# Side-chain swaps in a minibinder for a dehydratase

The target is (3R)-hydroxymyristoyl-[ACP] dehydratase from Flavobacteriaceae.

Target sequence: MILHNFYRITQKSVTAQQRTTEIEINKDHEIYNGHFPGRPVTPGVVLMQLFKEEVERHFQKQLQLVRAENVKFMAVCNPSEDAKVILESEIEETGEFIKLKGLAKNGKGNVLKISSLYRILS

Starting binder: SKKERARDAAEVAVFLTASLPPTPALEAPRRKMKKLAKSPGITAEQVKKILREMVAAVEKYPPSTYAQLILRLLRELIEALSQ

Predicted starting complex, target first:
Amino acid sequence: MILHNFYRITQKSVTAQQRTTEIEINKDHEIYNGHFPGRPVTPGVVLMQLFKEEVERHFQKQLQLVRAENVKFMAVCNPSEDAKVILESEIEETGEFIKLKGLAKNGKGNVLKISSLYRILS
Amino acid sequence: SKKERARDAAEVAVFLTASLPPTPALEAPRRKMKKLAKSPGITAEQVKKILREMVAAVEKYPPSTYAQLILRLLRELIEALSQ
Repeated sequence: MILHNFYRITQKSVTAQQRTTEIEINKDHEIYNGHFPGRPVTPGVVLMQLFKEEVERHFQKQLQLVRAENVKFMAVCNPSEDAKVILESEIEETGEFIKLKGLAKNGKGNVLKISSLYRILS
Repeated sequence: SKKERARDAAEVAVFLTASLPPTPALEAPRRKMKKLAKSPGITAEQVKKILREMVAAVEKYPPSTYAQLILRLLRELIEALSQ
């Protein structure tokens, strides 16, 4: 995984077509150096990578991002205010492709909504 | 459709680079990509050309996990449009 020491998983649950993963973000991670002094802001690309890693963990495979659509950034994720993030993932495998519908939430509400398509690299 | 895939990639590239500290090398292709994303005549080749400019610009940033993640994702978009 590319996000070394960025987060730890604190809870997981899986229903028929939905995975919910609760993580705790390391607010002192190097990603926040300069982003921004006194007010850490989790970059949207990092939030996207969290979902990619969820799908990779689910399939135990490496994935290639093919498409991302309907990306909506709805709120700032500041781990100094609330380090807990809930990742809701709907995952559908179709041949060599995996579709993801993801919703990231924290204590203030929705943070990021995304639909993405990945190719399995084996 | 091919136009929808090109537009999606353009929008994703703008999103991926939005949090990087601005530089002249990055701001120019970001502006071009934002304009292209609204174009009815958008093509995969136009998007790939600007994606390569974005990659070159991000390669100039100091090495970091953040910059490496963005580079990887931009390159994946180029590969996806090359099918």

All structures here are modeled, so every effect on binding is a prediction rather than a measurement.

1. What happens if the binder takes two swaps, Asp8 to Tyr and Tyr66 to His? In the starting design, our first template, Asp8 on helix 1 rests against target Arg67 near Glu69, while Tyr66 on helix 4 touches target Ile31, Pro43 and Val45. Prediction: The candidate ranks lower. Its placement on the target is uncertain, and neither swap can be singled out.

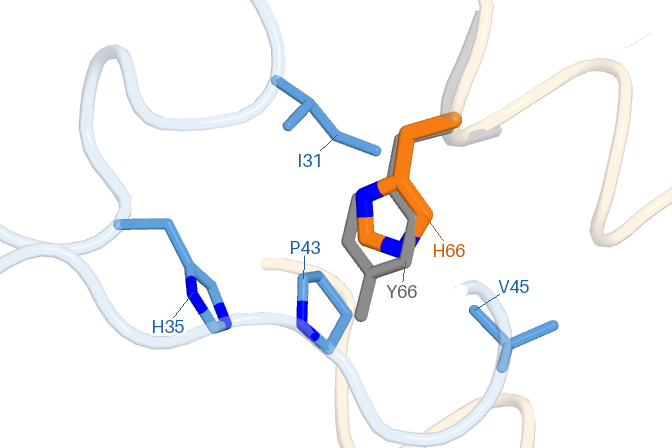
Binder Tyr66 to His near target Ile31, His35, Pro43 and Val45, with the old side chain gray, the new one orange and target residues blue. Dashes in these pictures mark polar contacts in a single prediction; the text counts only contacts that most of the models share.

2. How does the binder fare with Glu76 to Ile? This helix 4 glutamate forms a salt bridge with target Lys52, touches Gln64 and Leu65, and hydrogen-bonds to the Leu65 backbone. Prediction: It comes out far behind, with no reliable pose. Isoleucine's side chain can make neither polar interaction, which probably explains the loss.

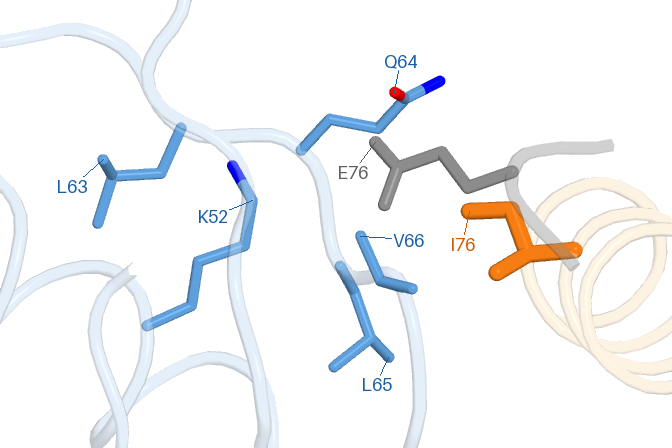
Binder Glu76 to Ile beside target Lys52, Gln64 and Leu65.

3. What about reversing a charge with Asp8 to Arg? The binder's aspartate lies near both positive Arg67 and negative Glu69 of the target. Prediction: The swap is predicted to destabilize the complex. The new contacts are uncertain, though repulsion from Arg67 is a plausible cause.

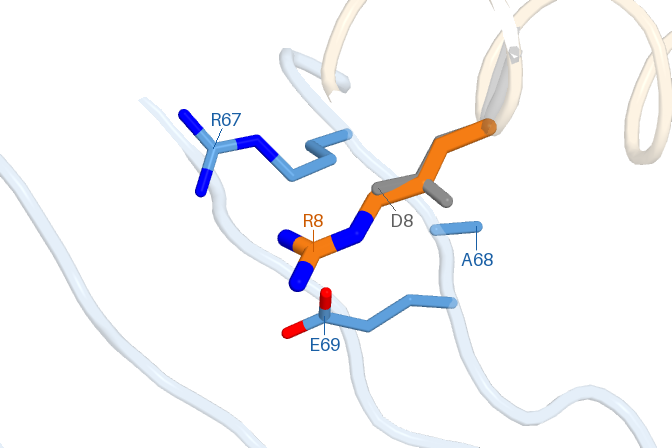
Binder Asp8 to Arg, laid onto the template's pose, with target Arg67, Ala68 and Glu69.

4. Suppose two binder side chains shorten, Leu16 to Val and Glu76 to Asp? Leu16 on helix 1 meets target Val45 and Met48, and Glu76 pairs with target Lys52. Prediction: This candidate ranks far higher and becomes the template. Val16 keeps both hydrophobic partners, while Asp76 keeps the salt bridge and Gln64 but loses contact with Leu65. Shorter side chains of the same chemistry may seat the helices better, though either swap could be responsible.

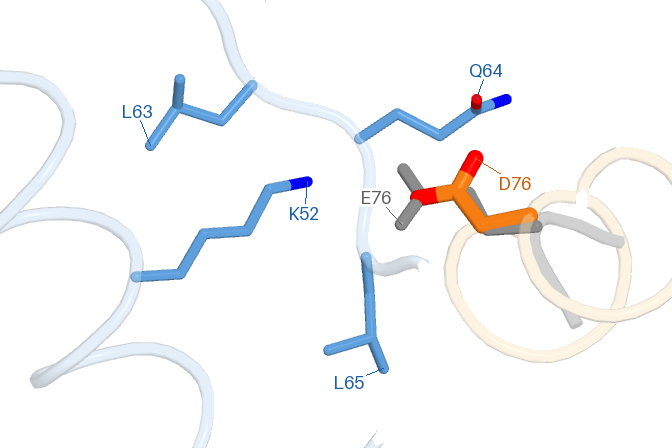
Binder Glu76 to Asp with target Lys52, Gln64 and Leu65.

5. Does Gln68 to Lys matter? This glutamine on binder helix 4 has no lasting contact with the target. Prediction: The candidate comes out about level, and the template keeps Gln68. Lysine finds no steady partner either, which probably explains the indifference.

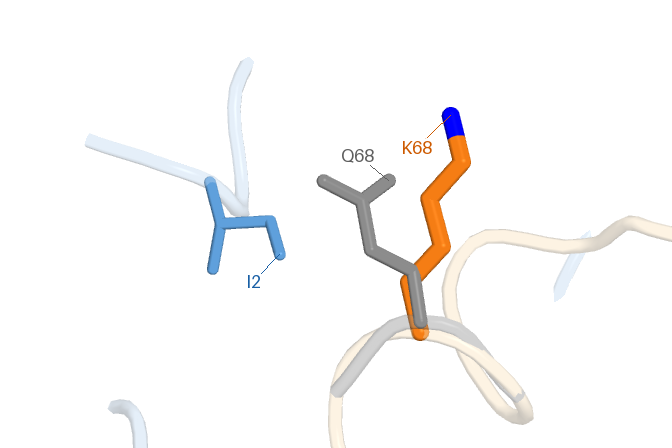
Binder Gln68 to Lys, shown with target Ile2.

6. What follows from Asp8 to Leu together with Val12 to Lys, both on binder helix 1? Asp8 now forms a salt bridge with target Arg67, and Val12 sits against target Ala68. Prediction: The pair is predicted to destabilize the complex greatly, and no dependable pose emerges. Pushing a long, charged lysine into a nonpolar contact could be costly, but its effect is not isolated.

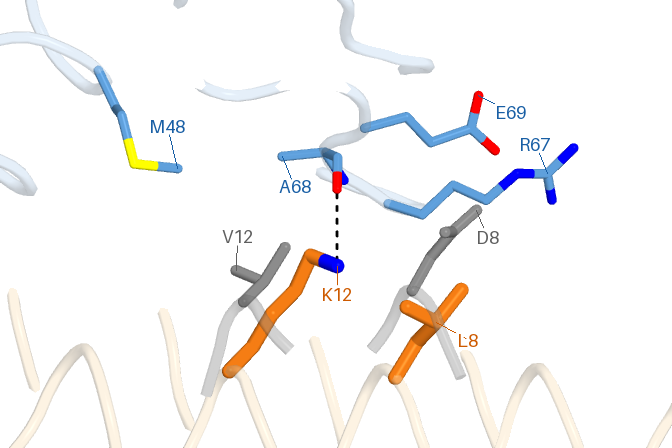
Binder Val12 to Lys and Asp8 to Leu near target Met48, Arg67, Ala68 and Glu69.

7. How does a larger ring do, with Phe15 to Trp? From binder helix 1, Phe15 touches target Gly44, Met48, Val71 and Phe73. Prediction: The candidate comes out behind. Tryptophan reaches the same residues, but binder Val16 loses target Met48, suggesting that the extra bulk disturbs neighboring packing.

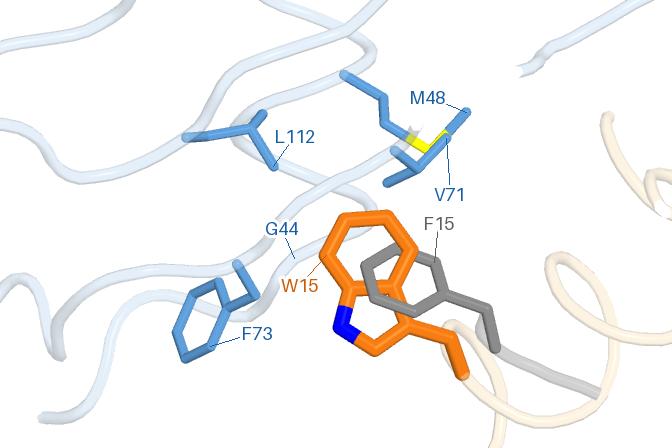
Binder Phe15 to Trp among target Gly44, Met48, Val71, Phe73 and Leu112.

8. And two leucines, Asp8 to Leu and Phe15 to Leu? These replace the binder's salt bridge partner for target Arg67 and its ring against the patch around Met48. Prediction: The ranking is about unchanged, and the template stays. Leu8 touches target Glu69, while Leu15 keeps Val71 and Phe73 but loses Gly44 and Met48. The contacts do not explain the tie, which suggests that neither original residue is indispensable.

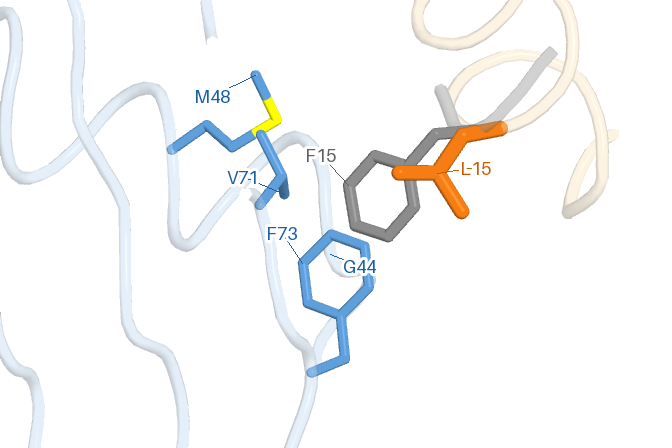
Binder Phe15 to Leu with target Gly44, Met48, Val71 and Phe73.

9. What do Thr65 to Tyr and Gln83 to Glu do together? Thr65 on binder helix 4 hydrogen-bonds to target Glu30 and touches Ile31, while the terminal Gln83 only grazes target Arg119. Prediction: The candidate ranks lower. Tyr65 lies against target His29 instead, and Glu83 gains a salt bridge to Arg119. Losing threonine's contacts may outweigh a charge pair at the end of the chain.

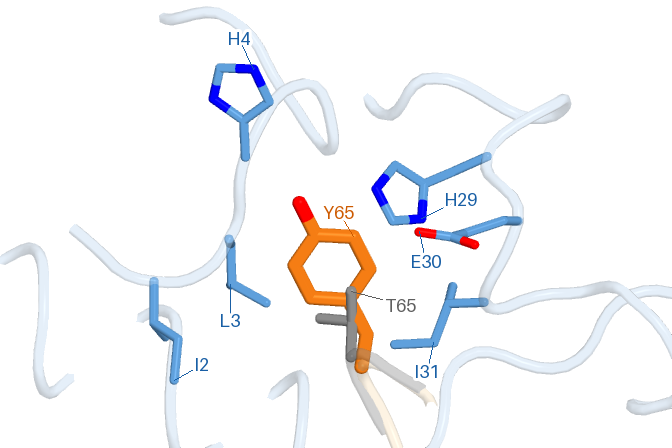
Binder Thr65 to Tyr near target His29, Glu30 and Ile31.

10. What if bulk moves along binder helix 1, with Phe15 to Val and Val16 to Trp? Both old residues touch target Met48, with Phe15 also reaching Gly44, Val71 and Phe73, and Val16 reaching Val45. Prediction: This candidate falls far behind. Val15 retains only Phe73. Trp16 adds target Leu65, but binder Leu73 loses it, and binder Tyr66 loses target His35. The pair probably empties one spot while crowding another.

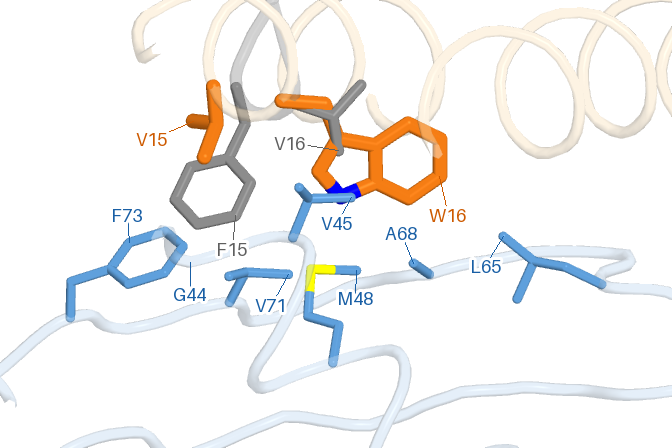
Binder Phe15 to Val and Val16 to Trp with target Val45, Met48, Leu65 and Phe73.

11. What is the effect of removing one carbon, with Ile70 to Val? The isoleucine, on binder helix 4, rests on target Val45. Prediction: The swap is predicted to stabilize the complex and joins the template. Val70 only brushes Val45, while binder Ser19 gains contact with target His35. Less bulk here may let the neighboring helix settle against the target.

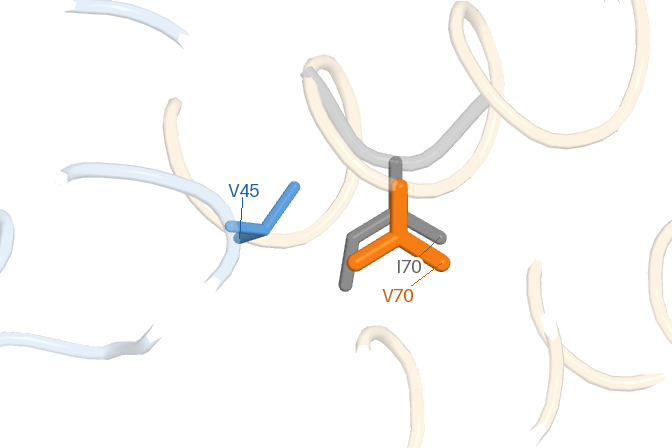
Binder Ile70 to Val beside target Val45.

12. And adding one carbon, with Val12 to Leu? The binder's valine contacts target Ala68. Prediction: The candidate ranks lower. Leu12 reaches target Met48 as well as Ala68, but binder Val16 loses Met48 and binder Phe15 loses target Leu112. The added contact seems to come at its neighbors' expense.

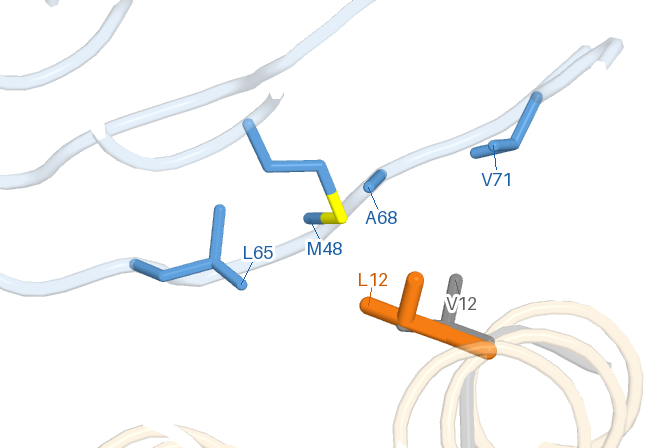
Binder Val12 to Leu among target Met48, Leu65, Ala68 and Val71.

13. Where do Asp8 to Met and Val16 to Lys leave the binder? Asp8 touches target Arg67 and Glu69, and Val16 covers target Val45 and Met48. Prediction: The candidate comes out far behind and cannot be placed with confidence. Burying lysine's charge against hydrophobic residues is a likely cost, and removing the Arg67 salt bridge may contribute.

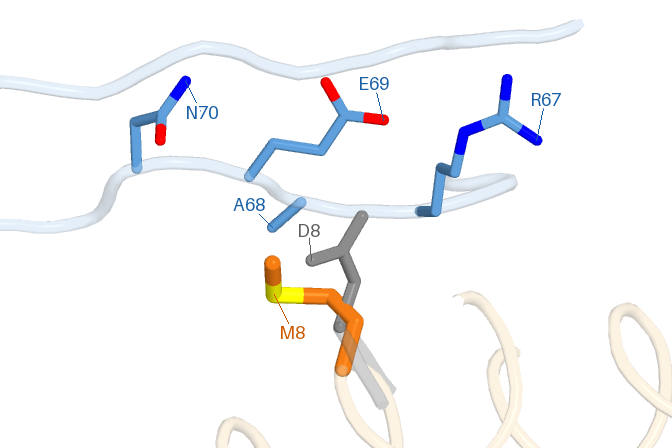
Binder Asp8 to Met near target Arg67, Ala68, Glu69 and Asn70.

14. What comes of replacing two binder acids, Asp8 to Gln and Glu79 to Lys? Asp8 pairs with target Arg67, while Glu79 on helix 4 hydrogen-bonds to target Gln64. Prediction: Together they are predicted to destabilize the complex sharply. Gln8 keeps only Glu69, Lys79 scarcely reaches Gln64, and binder Ser19 loses target His35. Since candidate 8 tolerates losing Asp8, suspicion falls on position 79, though that swap is never tested alone.

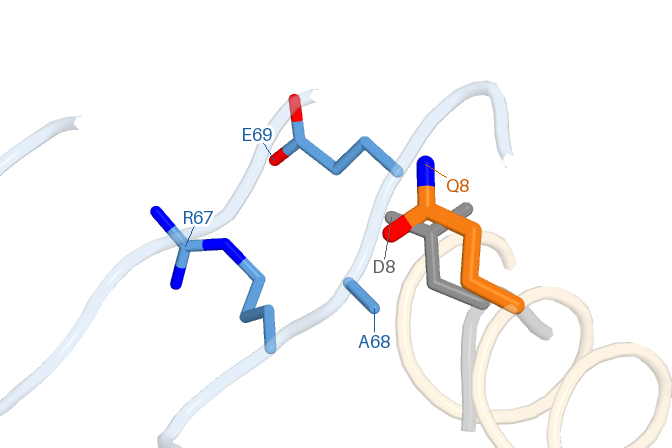
Binder Asp8 to Gln with target Arg67, Ala68 and Glu69.

15. How does Leu73 to Val compare? From binder helix 4, the leucine presses against target Met48 and Leu65. Prediction: The candidate comes out ahead and is the new template. Val73 makes only glancing contact with target Val45 and Leu65, and binder Ser19 loses target His35. These contacts do not explain the gain, though relief of crowding is possible.

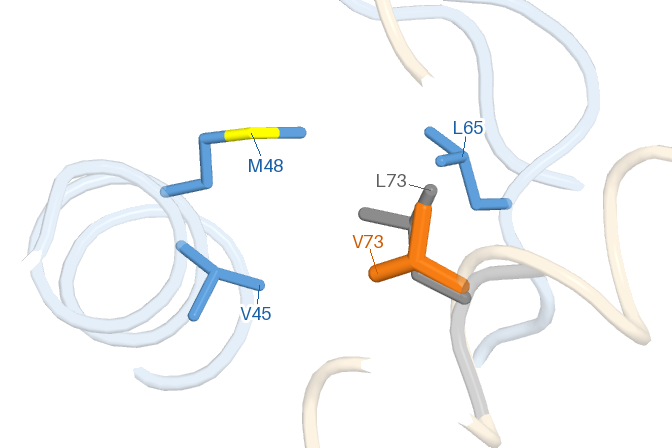
Binder Leu73 to Val near target Val45, Met48 and Leu65.

16. What about Arg5 to Glu with Tyr66 to Val? Arg5 on binder helix 1 lies against target Arg67, and binder Tyr66 now touches target His35, Pro43 and Val45. Prediction: The candidate ranks higher, and both swaps are kept. Glu5 just grazes Arg67, and binder Val66 meets target Ile31. Binder Ser19 gains hydrogen bonds to the backbone of target Gly44 and Val45, although binder Thr65 loses a backbone hydrogen bond to target Glu30 and binder Gln83 loses its bond to target Arg119. Reduced charge repulsion and a closer approach may both help, but their shares cannot be separated.

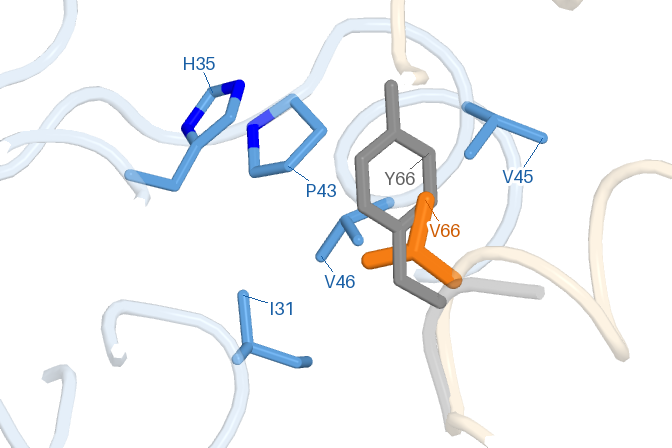
Binder Tyr66 to Val among target Ile31, His35, Pro43 and Val45.

Candidate 16 is the best overall, ranking far higher than the start, with a confidently modeled interface. It carries Arg5 to Glu, Leu16 to Val, Tyr66 to Val, Ile70 to Val, Leu73 to Val and Glu76 to Asp.

Its sequence: SKKEEARDAAEVAVFVTASLPPTPALEAPRRKMKKLAKSPGITAEQVKKILREMVAAVEKYPPSTVAQLVLRVLRDLIEALSQ

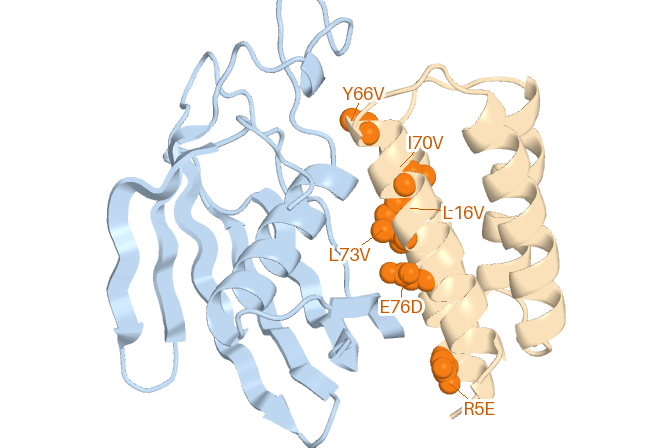
The whole final complex, with the target pale blue, the binder pale orange and side chains that differ from the start as orange spheres.

So what does this target want from a binder? The predictions favor a hydrophobic center of modest bulk. Binder Phe15 covers the patch around target Met48, Val71 and Phe73, and binder Leu69 rests on target Ile2, Val45, Val46 and Gln49. Around them, compact valines are favored at binder positions 12, 70 and 73 and, on the evidence of paired swaps, at 16 and 66.

At the edges, the favored design uses polar side chains: binder Asp8 pairs with target Arg67, Ser19 bonds to the target backbone at Gly44 and Val45, Thr65 to target Glu30, Asp76 to the backbone of target Leu65, and Glu79 to target Gln64. The predictions argue against arginine at binder position 8, leucine at 12, tryptophan at 15 and especially isoleucine at 76. Less directly, they also discourage lysine at 12, 16 or 79 and large rings at 16 or 65.